Side-chain edits in a minibinder against a molybdopterin binding domain

A shallow protein surface that mixes greasy and polar groups poses a double problem: a binder must cover the nonpolar side chains while compensating the polar ones for the water they lose. The target here is an aldehyde oxidase/xanthine dehydrogenase second molybdopterin binding domain-containing protein from Thermoleophilia, possibly a single domain of it, and the binder is a helical minibinder of 64 residues. All structures and changes in binding described here are computed, and none is measured.

Target sequence: MADEAYRAVFLRIHPTGKMVLSLTTEADGHEDDYAAQVAAELGVPPLDVKVVNADTDRFGVGHGFNVAPSAGAPAAIAKTTGKILDKARLLAGASLEVAPESLTWDDGAFATGGEEPQAATIADLAMYSLSSGELPPGVEGGLDAQTVYAD

Starting binder sequence: SSARERRRRNFEKIARFFRKRAKSAEALRYVSLLERLLEQPWDSEKFDEGERILDRIIAAVRAA

Computed backbone of the complex, before any changes:
């Protein structure tokens, strides 16, 4: 049987602005580094990011599941926060009723230009993503993302 | 403290949002629980309870 490890990173933003970063792997003492990375990439305080290592509750346990630390986790985290920002931009365009590409990202929020700029924080967008209608095409409910990766 | 009061006001904002947009009876029931909780001063136990109620709202909205 092939013994290739299953590796994934999952990131979820709650409407309160708190975030949960889940990894299949152990962080091996890098929890604070991973939290700081997410915080820097999403423009939020590191204290808003909770890191859950070896998250069998999220990912389950099956063939190939392996908690060994991974040097690939920072790159997978960056890809995951990028997916979050891509989704958040689409949500912000829908929420603010402007073209998503016209929005400016500035440290935790997307904003319109003009005389009366409007903004939507990451937390606002997490909340908007849970409305029961009118999500942008191809956007599933909830402001979250996952990256499956290999070393 | 002002950080604690800001956190509580954030729950008020969340309750108003879901009051307008939640459609299932289950979600609206949990919104009502959150609204009633917000009628009280909040200590650490109330913040924990508020988080639990919010998780129920989110689960109910996703199931609908």
């Amino acid at each position: 049987m092939a013994d290739e490890a299953y590796r994934a990173v999952f990131l979820r933003i709650h409407p309160t602005g708190k975030m949960v970063l889940s990894l299949t792997t152990e962080a091996d003492g890098h929890e604070d580094d991973y939290a700081a990375q997410v915080a820097a990439e999403l423009g939020v305080p590191p204290l808003d990011v909770k890191v859950v290592n070896a998250d069998t509750d999220r990912f389950g346990v099956g063939h190939g599941f392996n908690v060994a630390p991974s040097a690939g986790a920072p790159a997978a985290i960056a890809k995951t926060t990028g997916k979050i920002l891509d989704k958040a931009r689409l949500l912000a365009g829908a929420s603010l009723e402007v073209a998503p590409e016209s929005l400016t990202w500035d440290d935790g929020a997307f904003a319109t230009g003009g005389e009366e700029p409007q903004a939507a924080t990451i937390a606002d967008l997490a909340m908007y993503s849970l409305s029961s209608g009118e999500l942008p095409p191809g956007v599933e409910g909830g402001l979250d993302a996952q990256t499956v990766y290999a070393d | 403290s002002s950080a604690r009061e800001r956190r509580r006001r954030n729950f008020e904002k969340i309750a108003r949002f879901f009051r307008k947009r939640a459609k299932s009876a289950e979600a609206l029931r949990y919104v009502s629980l959150l609204e009633r909780l917000l009628e009280q001063p909040w200590d650490s136990e109330k913040f924990d309870e508020g988080e639990r109620i919010l998780d129920r709202i989110i689960a109910a909205v996703r199931a609908a």

In the starting model, the binder's first helix runs from the target's Pro15–Thr16 loop to the helix bearing its Asp124, Met127 and Leu130, and on to its Ser131 and Ser132. The binder's third helix lies alongside. Each variant is made from, and compared with, the best design so far, called the reference. Edited residues always belong to the binder.

Glu51→Trp replaces a third-helix residue that only grazes the target's Thr16 and Lys18. The variant's affinity is estimated to be lower than that of the starting design. No reliable pose emerges, but a bulky, uncharged indole is plausibly a poor neighbour for the lysine.

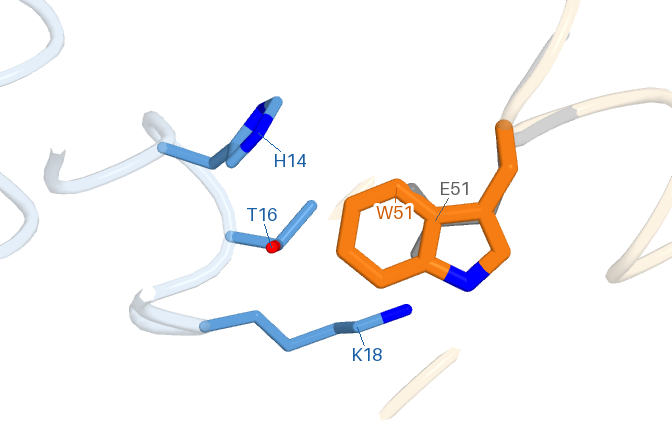
Glu51→Trp, laid onto the earlier design's pose, near the target's His14, Thr16 and Lys18, with the old side chain gray, the new one orange and target residues blue. These views use one predicted model apiece and draw its polar contacts as dashes; the text follows the consensus of the predictions, so the two can differ.

Arg21→Trp + Lys23→Met alters the end of the first helix and the following loop. Arg21 rests on the target's Ser131 and hydrogen-bonds through its backbone to Ser132, which Lys23 also touches. The model estimates that the pair diminishes binding. The variant cannot be placed with confidence; hydrophobic groups may suit these serines badly, though neither edit can be singled out.

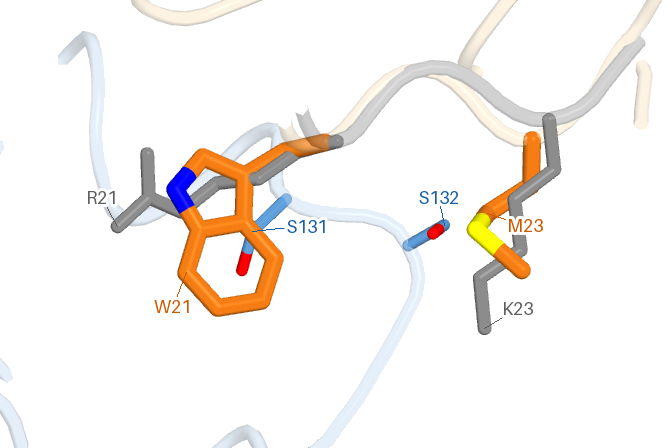
Arg21→Trp + Lys23→Met, laid onto the earlier design's pose, beside the target's Ser131 and Ser132.

Lys13→Ser shortens a first-helix residue that forms a salt bridge with the target's Asp124 and lies against Met127. The change seems to hurt predicted binding. The pose becomes uncertain, and serine presumably lacks both the reach and the charge to serve the aspartate.

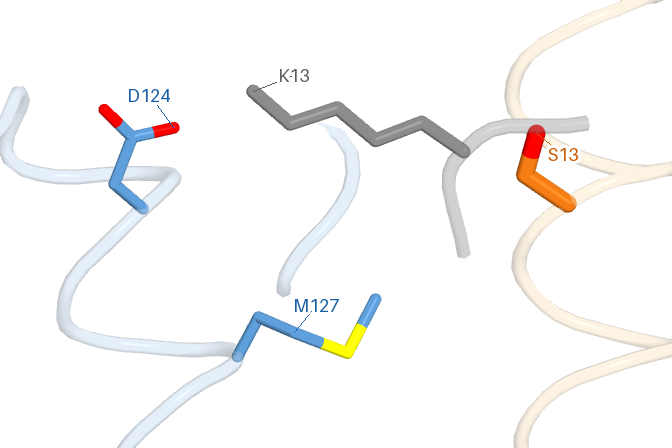
Lys13→Ser with the target's Asp124 and Met127.

Arg7→Tyr + Lys20→Pro changes two first-helix residues with no lasting target contact. The variant is expected to gain affinity, and it becomes the reference. Tyr7 packs against the target's Lys18 and hydrogen-bonds to Asp48, while Pro20 stays clear of the target. The binder's Arg6 and Arg21 gain salt bridges to the target's Asp48 and Glu134, respectively, and its Leu54 meets the target's Pro15. Tyrosine may extend the interface and proline may reshape the end of the helix, but their contributions cannot be separated.

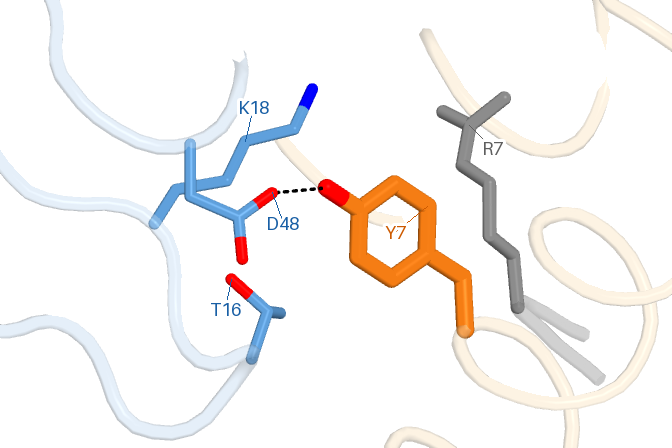
Arg7→Tyr with the target's Thr16, Lys18 and Asp48.

Ile58→Val trims a third-helix residue that packs on the target's Pro15 and Leu130. The variant is predicted to bind about as well, and the reference stays. Val58 keeps only the leucine contact. The binder's Phe18 leaves that leucine and its Glu51 loses a salt bridge to the target's Lys18, but its Arg62 also moves away from the like-charged target Arg12, so losses and relief may cancel.

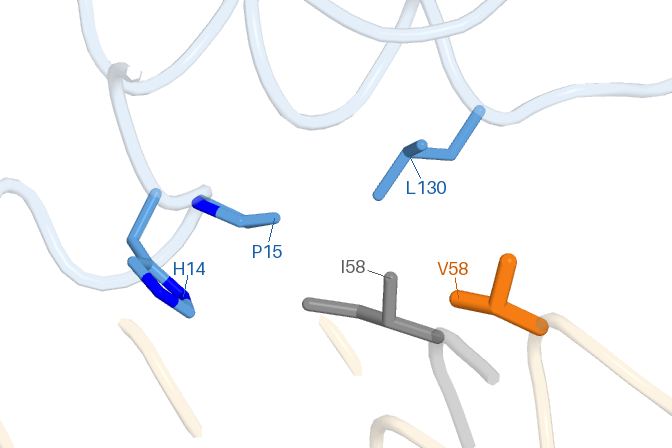
Ile58→Val with the target's His14, Pro15 and Leu130.

Ile58→Phe + Val61→Ile enlarges the same residue together with a neighbour that just brushes the target's Leu130. The calculation reads this as a large loss for binding. No dependable pose is found. Crowding around the leucine is a likely cause, though either edit could be responsible.

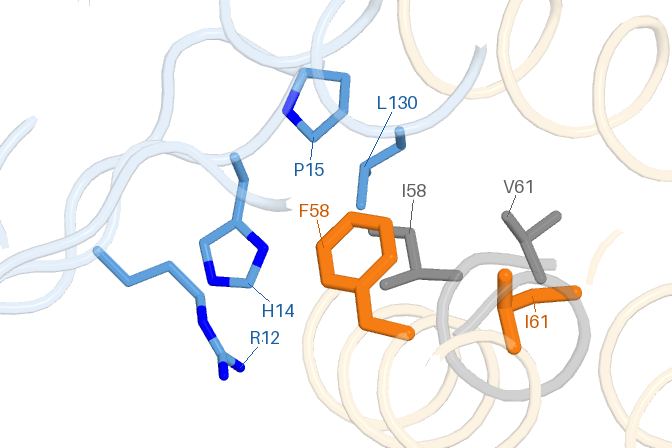
Ile58→Phe + Val61→Ile with the target's Arg12, His14, Pro15 and Leu130.

Leu54→Ile moves the branch point of a third-helix side chain that sits on the target's Pro15. Affinity is estimated to be higher than that of the reference, and the edit is carried forward. Ile54 packs on the target's His14, to which the binder's Asp55 now hydrogen-bonds. The binder's Arg6 and Ile14 reach the target's Pro45 and Met127, respectively. Its Phe18 leaves the target's Leu130, and its Arg62 gives up both a backbone hydrogen bond to the target's Gly141 and its closeness to Arg12. The new shape appears to reseat the helices more favorably.

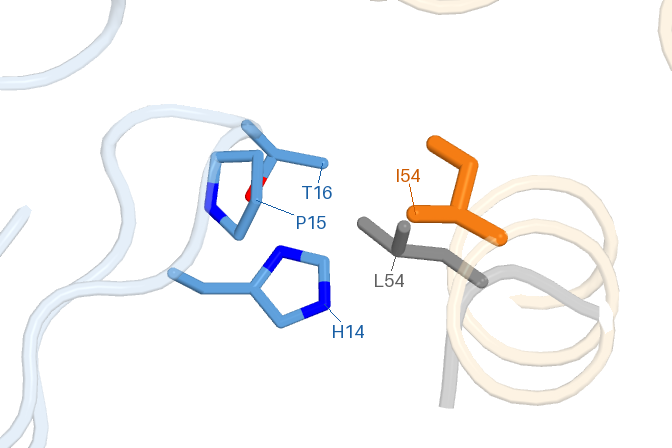
Leu54→Ile with the target's His14, Pro15 and Thr16.

Asp55→Glu adds a methylene to the residue that hydrogen-bonds to the target's His14. The model estimates that this sharply diminishes binding. Glu55 scarcely meets the histidine, and the new contacts of the binder's Arg6 and Ile14 disappear. Since the charge is unchanged, the longer chain probably misplaces the carboxylate.

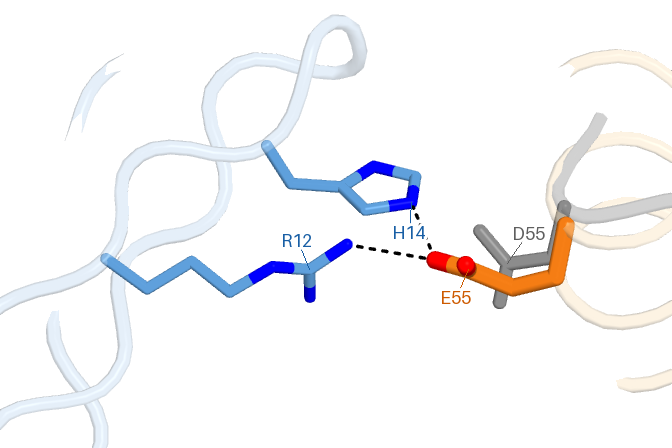
Asp55→Glu with the target's Arg12 and His14.

Phe47→Asn replaces a third-helix aromatic residue that has no consistent contact with the target. In the prediction, the change seems to hurt. Asn47 makes no steady contact either, but the binder's Asn10 stops packing on the target's Thr16. The effect is probably indirect, perhaps through weaker support between the binder's helices.

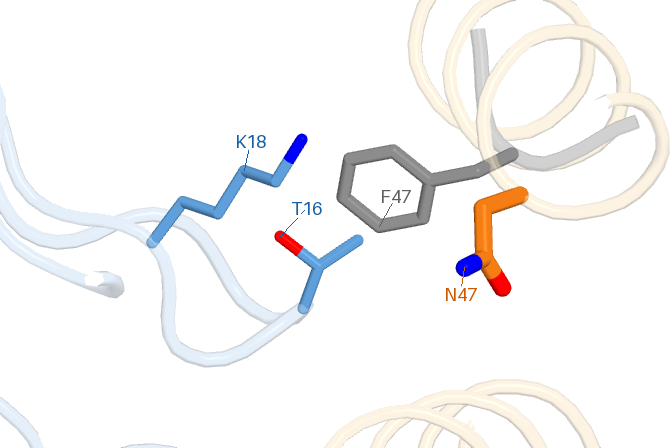
Phe47→Asn with the target's Thr16 and Lys18.

Phe18→Trp + Ile58→Val enlarges a first-helix ring that lightly touches the target's Met127 and Leu130, and trims the isoleucine lying on the target's Pro15 and Leu130. The variant is expected to lose much of its affinity. Its placement is unresolved. Valine alone was tolerated, so suspicion falls on the indole's bulk, although that comparison used an earlier reference.

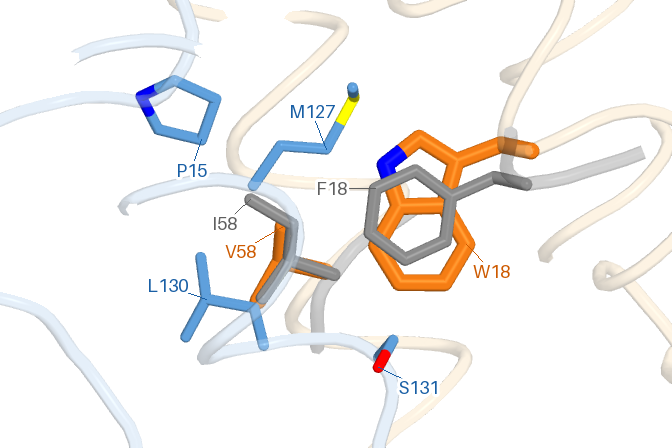
Phe18→Trp + Ile58→Val with the target's Pro15, Met127, Leu130 and Ser131.

Glu51→Asp shortens an acid that, in the current reference, packs against the target's Lys18 and forms a salt bridge with it. The variant is predicted to bind far worse. There is no trustworthy pose to inspect, so the result suggests only that a negative charge is not sufficient here.

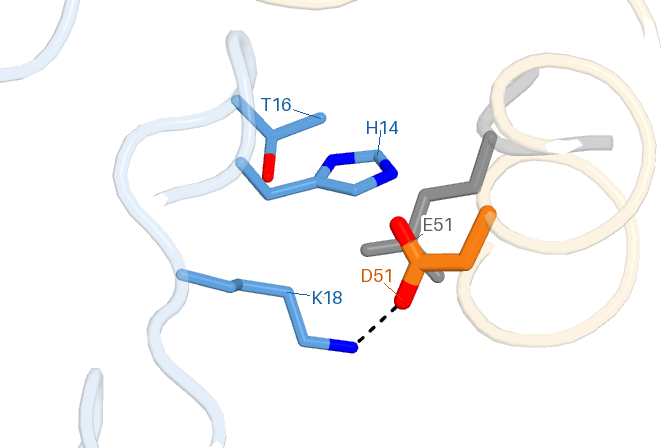
Glu51→Asp with the target's His14, Thr16 and Lys18.

Ile14→Val removes a methyl group from a first-helix residue that touches the target's Pro15, Thr16 and Met127. As computed, this is a large loss for binding. Val14 retains only the proline. Isoleucine apparently has the reach to span the target's loop and helix, whereas valine leaves a gap.

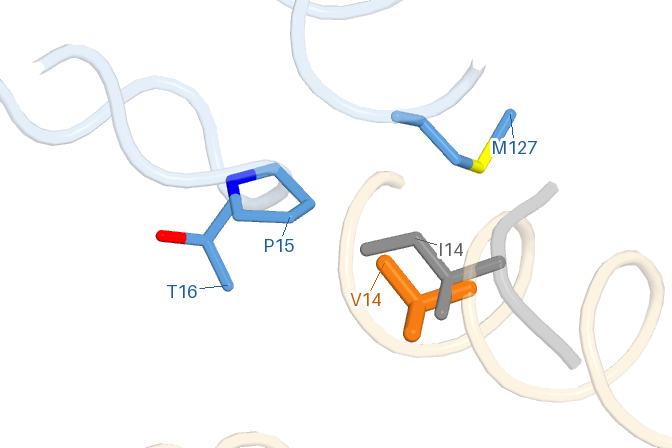
Ile14→Val with the target's Pro15, Thr16 and Met127.

Arg6→Lys + Tyr7→Arg changes the first-helix residues that engage the target's Asp48, Arg6 by a salt bridge and Tyr7 by packing and a hydrogen bond. Arg6 also touches the target's Pro45. Affinity is estimated to be close to that of the reference, which is retained. Lys6 has no stable contact, and Arg7 sits near the like-charged target Lys18. Meanwhile the binder's Lys13 and Phe18 regain the target's Met127 and Leu130, and its Asn10 shifts its hydrogen bond from the backbone of the target's Thr16 to that of Pro15. The Asp48 contacts thus look replaceable, which cautions against crediting tyrosine alone for the earlier gain.

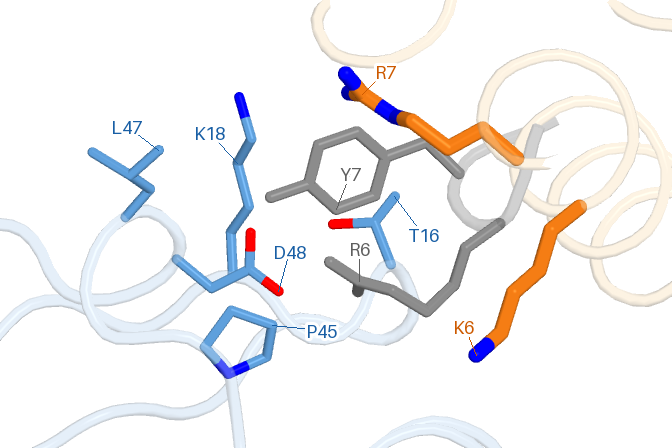
Arg6→Lys + Tyr7→Arg with the target's Thr16, Lys18, Pro45, Leu47 and Asp48.

Arg21→Gln replaces a residue that by now makes only glancing contact with the target's Ser131. The model estimates that the edit boosts binding, and the variant becomes the reference. Gln21 packs on that serine and hydrogen-bonds to both it and the target's Ser132, including the latter's backbone. The binder's Phe18 returns to the target's Leu130, and its Val61 meets Ser132. A shorter, neutral amide that both donates and accepts hydrogen bonds seems well matched to this hydroxyl-rich loop.

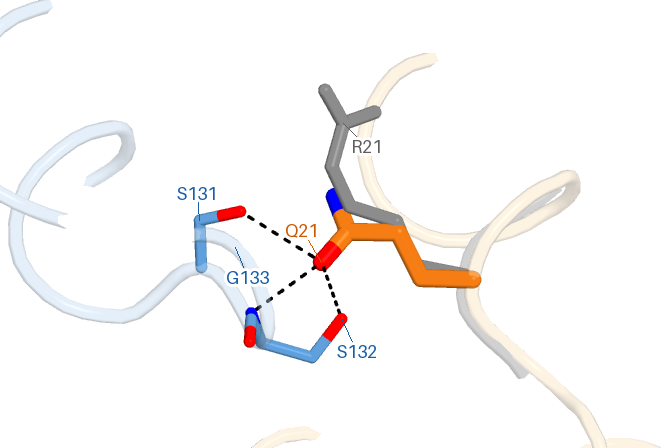
Arg21→Gln with the target's Ser131, Ser132 and Gly133.

Glu51→Asp is next made in this new reference, where the glutamate still packs on and pairs with the target's Lys18. The change seems to hurt predicted binding badly. Asp51 keeps the salt bridge but loses the packing, so the ion pair alone does not account for the preference.

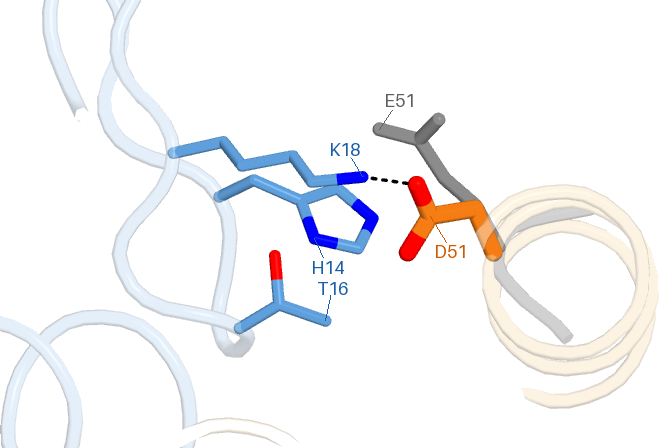
Glu51→Asp in the Gln21 background, with the target's His14, Thr16 and Lys18.

Ser24→Thr + Glu51→Asp combines that shortening, beside the target's Lys18, with an edit to a loop residue that makes no regular target contact. The variant is expected to lose a great deal of affinity. Thr24 stays off the target, and Asp51 keeps both the salt bridge and the packing, so the contacts do not explain the result. Aspartate is the likely cause, given its effect alone, and its lower helix propensity may contribute.

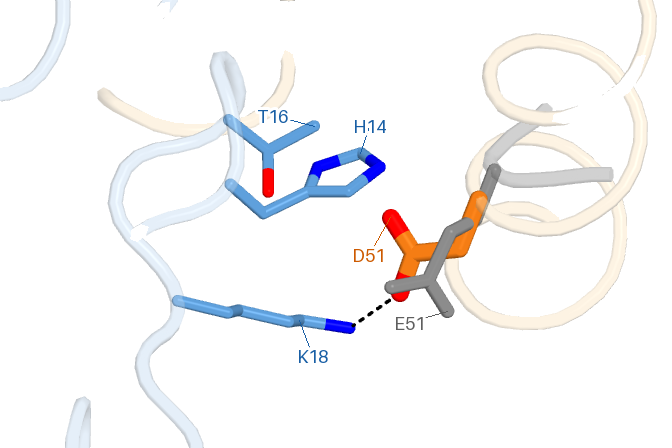
Glu51→Asp, from the variant that also carries Ser24→Thr, with the target's His14, Thr16 and Lys18.

Asn10→Leu puts a hydrocarbon of similar size in place of a first-helix amide that packs on the target's Thr16 and hydrogen-bonds to its backbone. The variant is predicted to bind much worse. Leu10 keeps the packing but cannot make the hydrogen bond. The binder's Arg6 and Tyr7 lose their polar links to the target's Asp48, although its Lys13 gains contact with the target's Met127. Covering a backbone polar group without supplying a partner is probably costly.

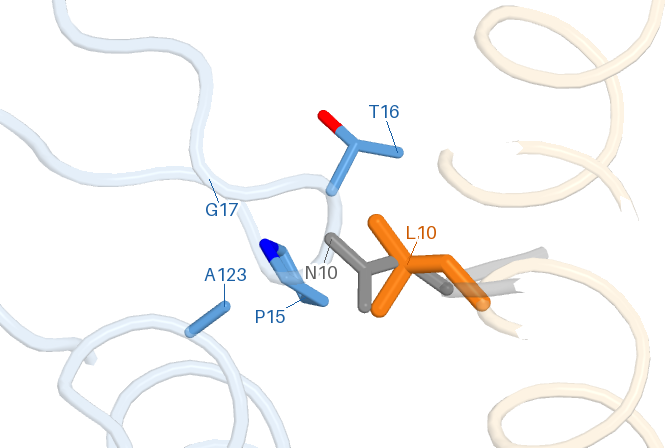
Asn10→Leu with the target's Pro15, Thr16, Gly17 and Ala123.

The best design overall carries Arg7→Tyr + Lys20→Pro + Arg21→Gln + Leu54→Ile. It is predicted to bind far better than the starting design, and its interface is modelled with confidence.

Final binder sequence: SSARERYRRNFEKIARFFRPQAKSAEALRYVSLLERLLEQPWDSEKFDEGERIIDRIIAAVRAA

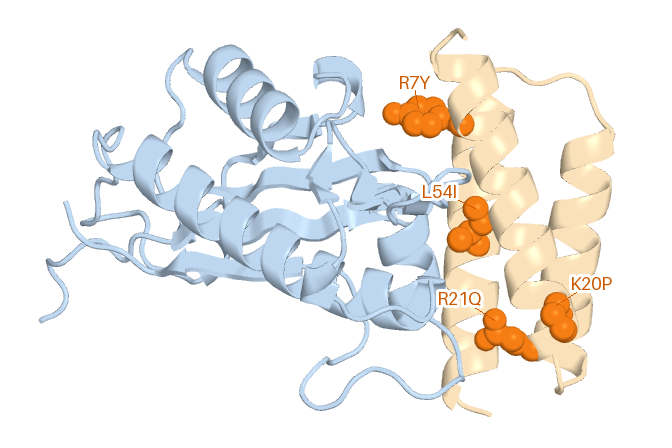
The whole final complex, with the target pale blue, the binder pale orange and the side chains that differ from the start as orange spheres.

For this target, the predictions favor a closely fitted nonpolar centre. The binder's Ile14 spans the target's Pro15, Thr16 and Met127, its Ile54 lies on His14, and its Phe18 and Ile58 cover Leu130, with valine tolerated at 58 in one background. The binder's Phe11 and Phe17 also pack on the target but are untested, and its Phe47 appears to matter indirectly. Around this centre, the predictions favor polar groups of particular lengths: the binder's Asn10 for the target's loop backbone, Gln21 for the serines, Asp55 for His14, Glu51 for Lys18 and Lys13 for Asp124. Tyr7 and Pro20 are favored as a pair, although the contacts with the target's Asp48 seem negotiable. The predictions disfavor shortening binder residue 13, 14 or 51, lengthening 55, making 10 nonpolar, and the variants that bring larger aromatic groups to 18, 21, 51 or 58.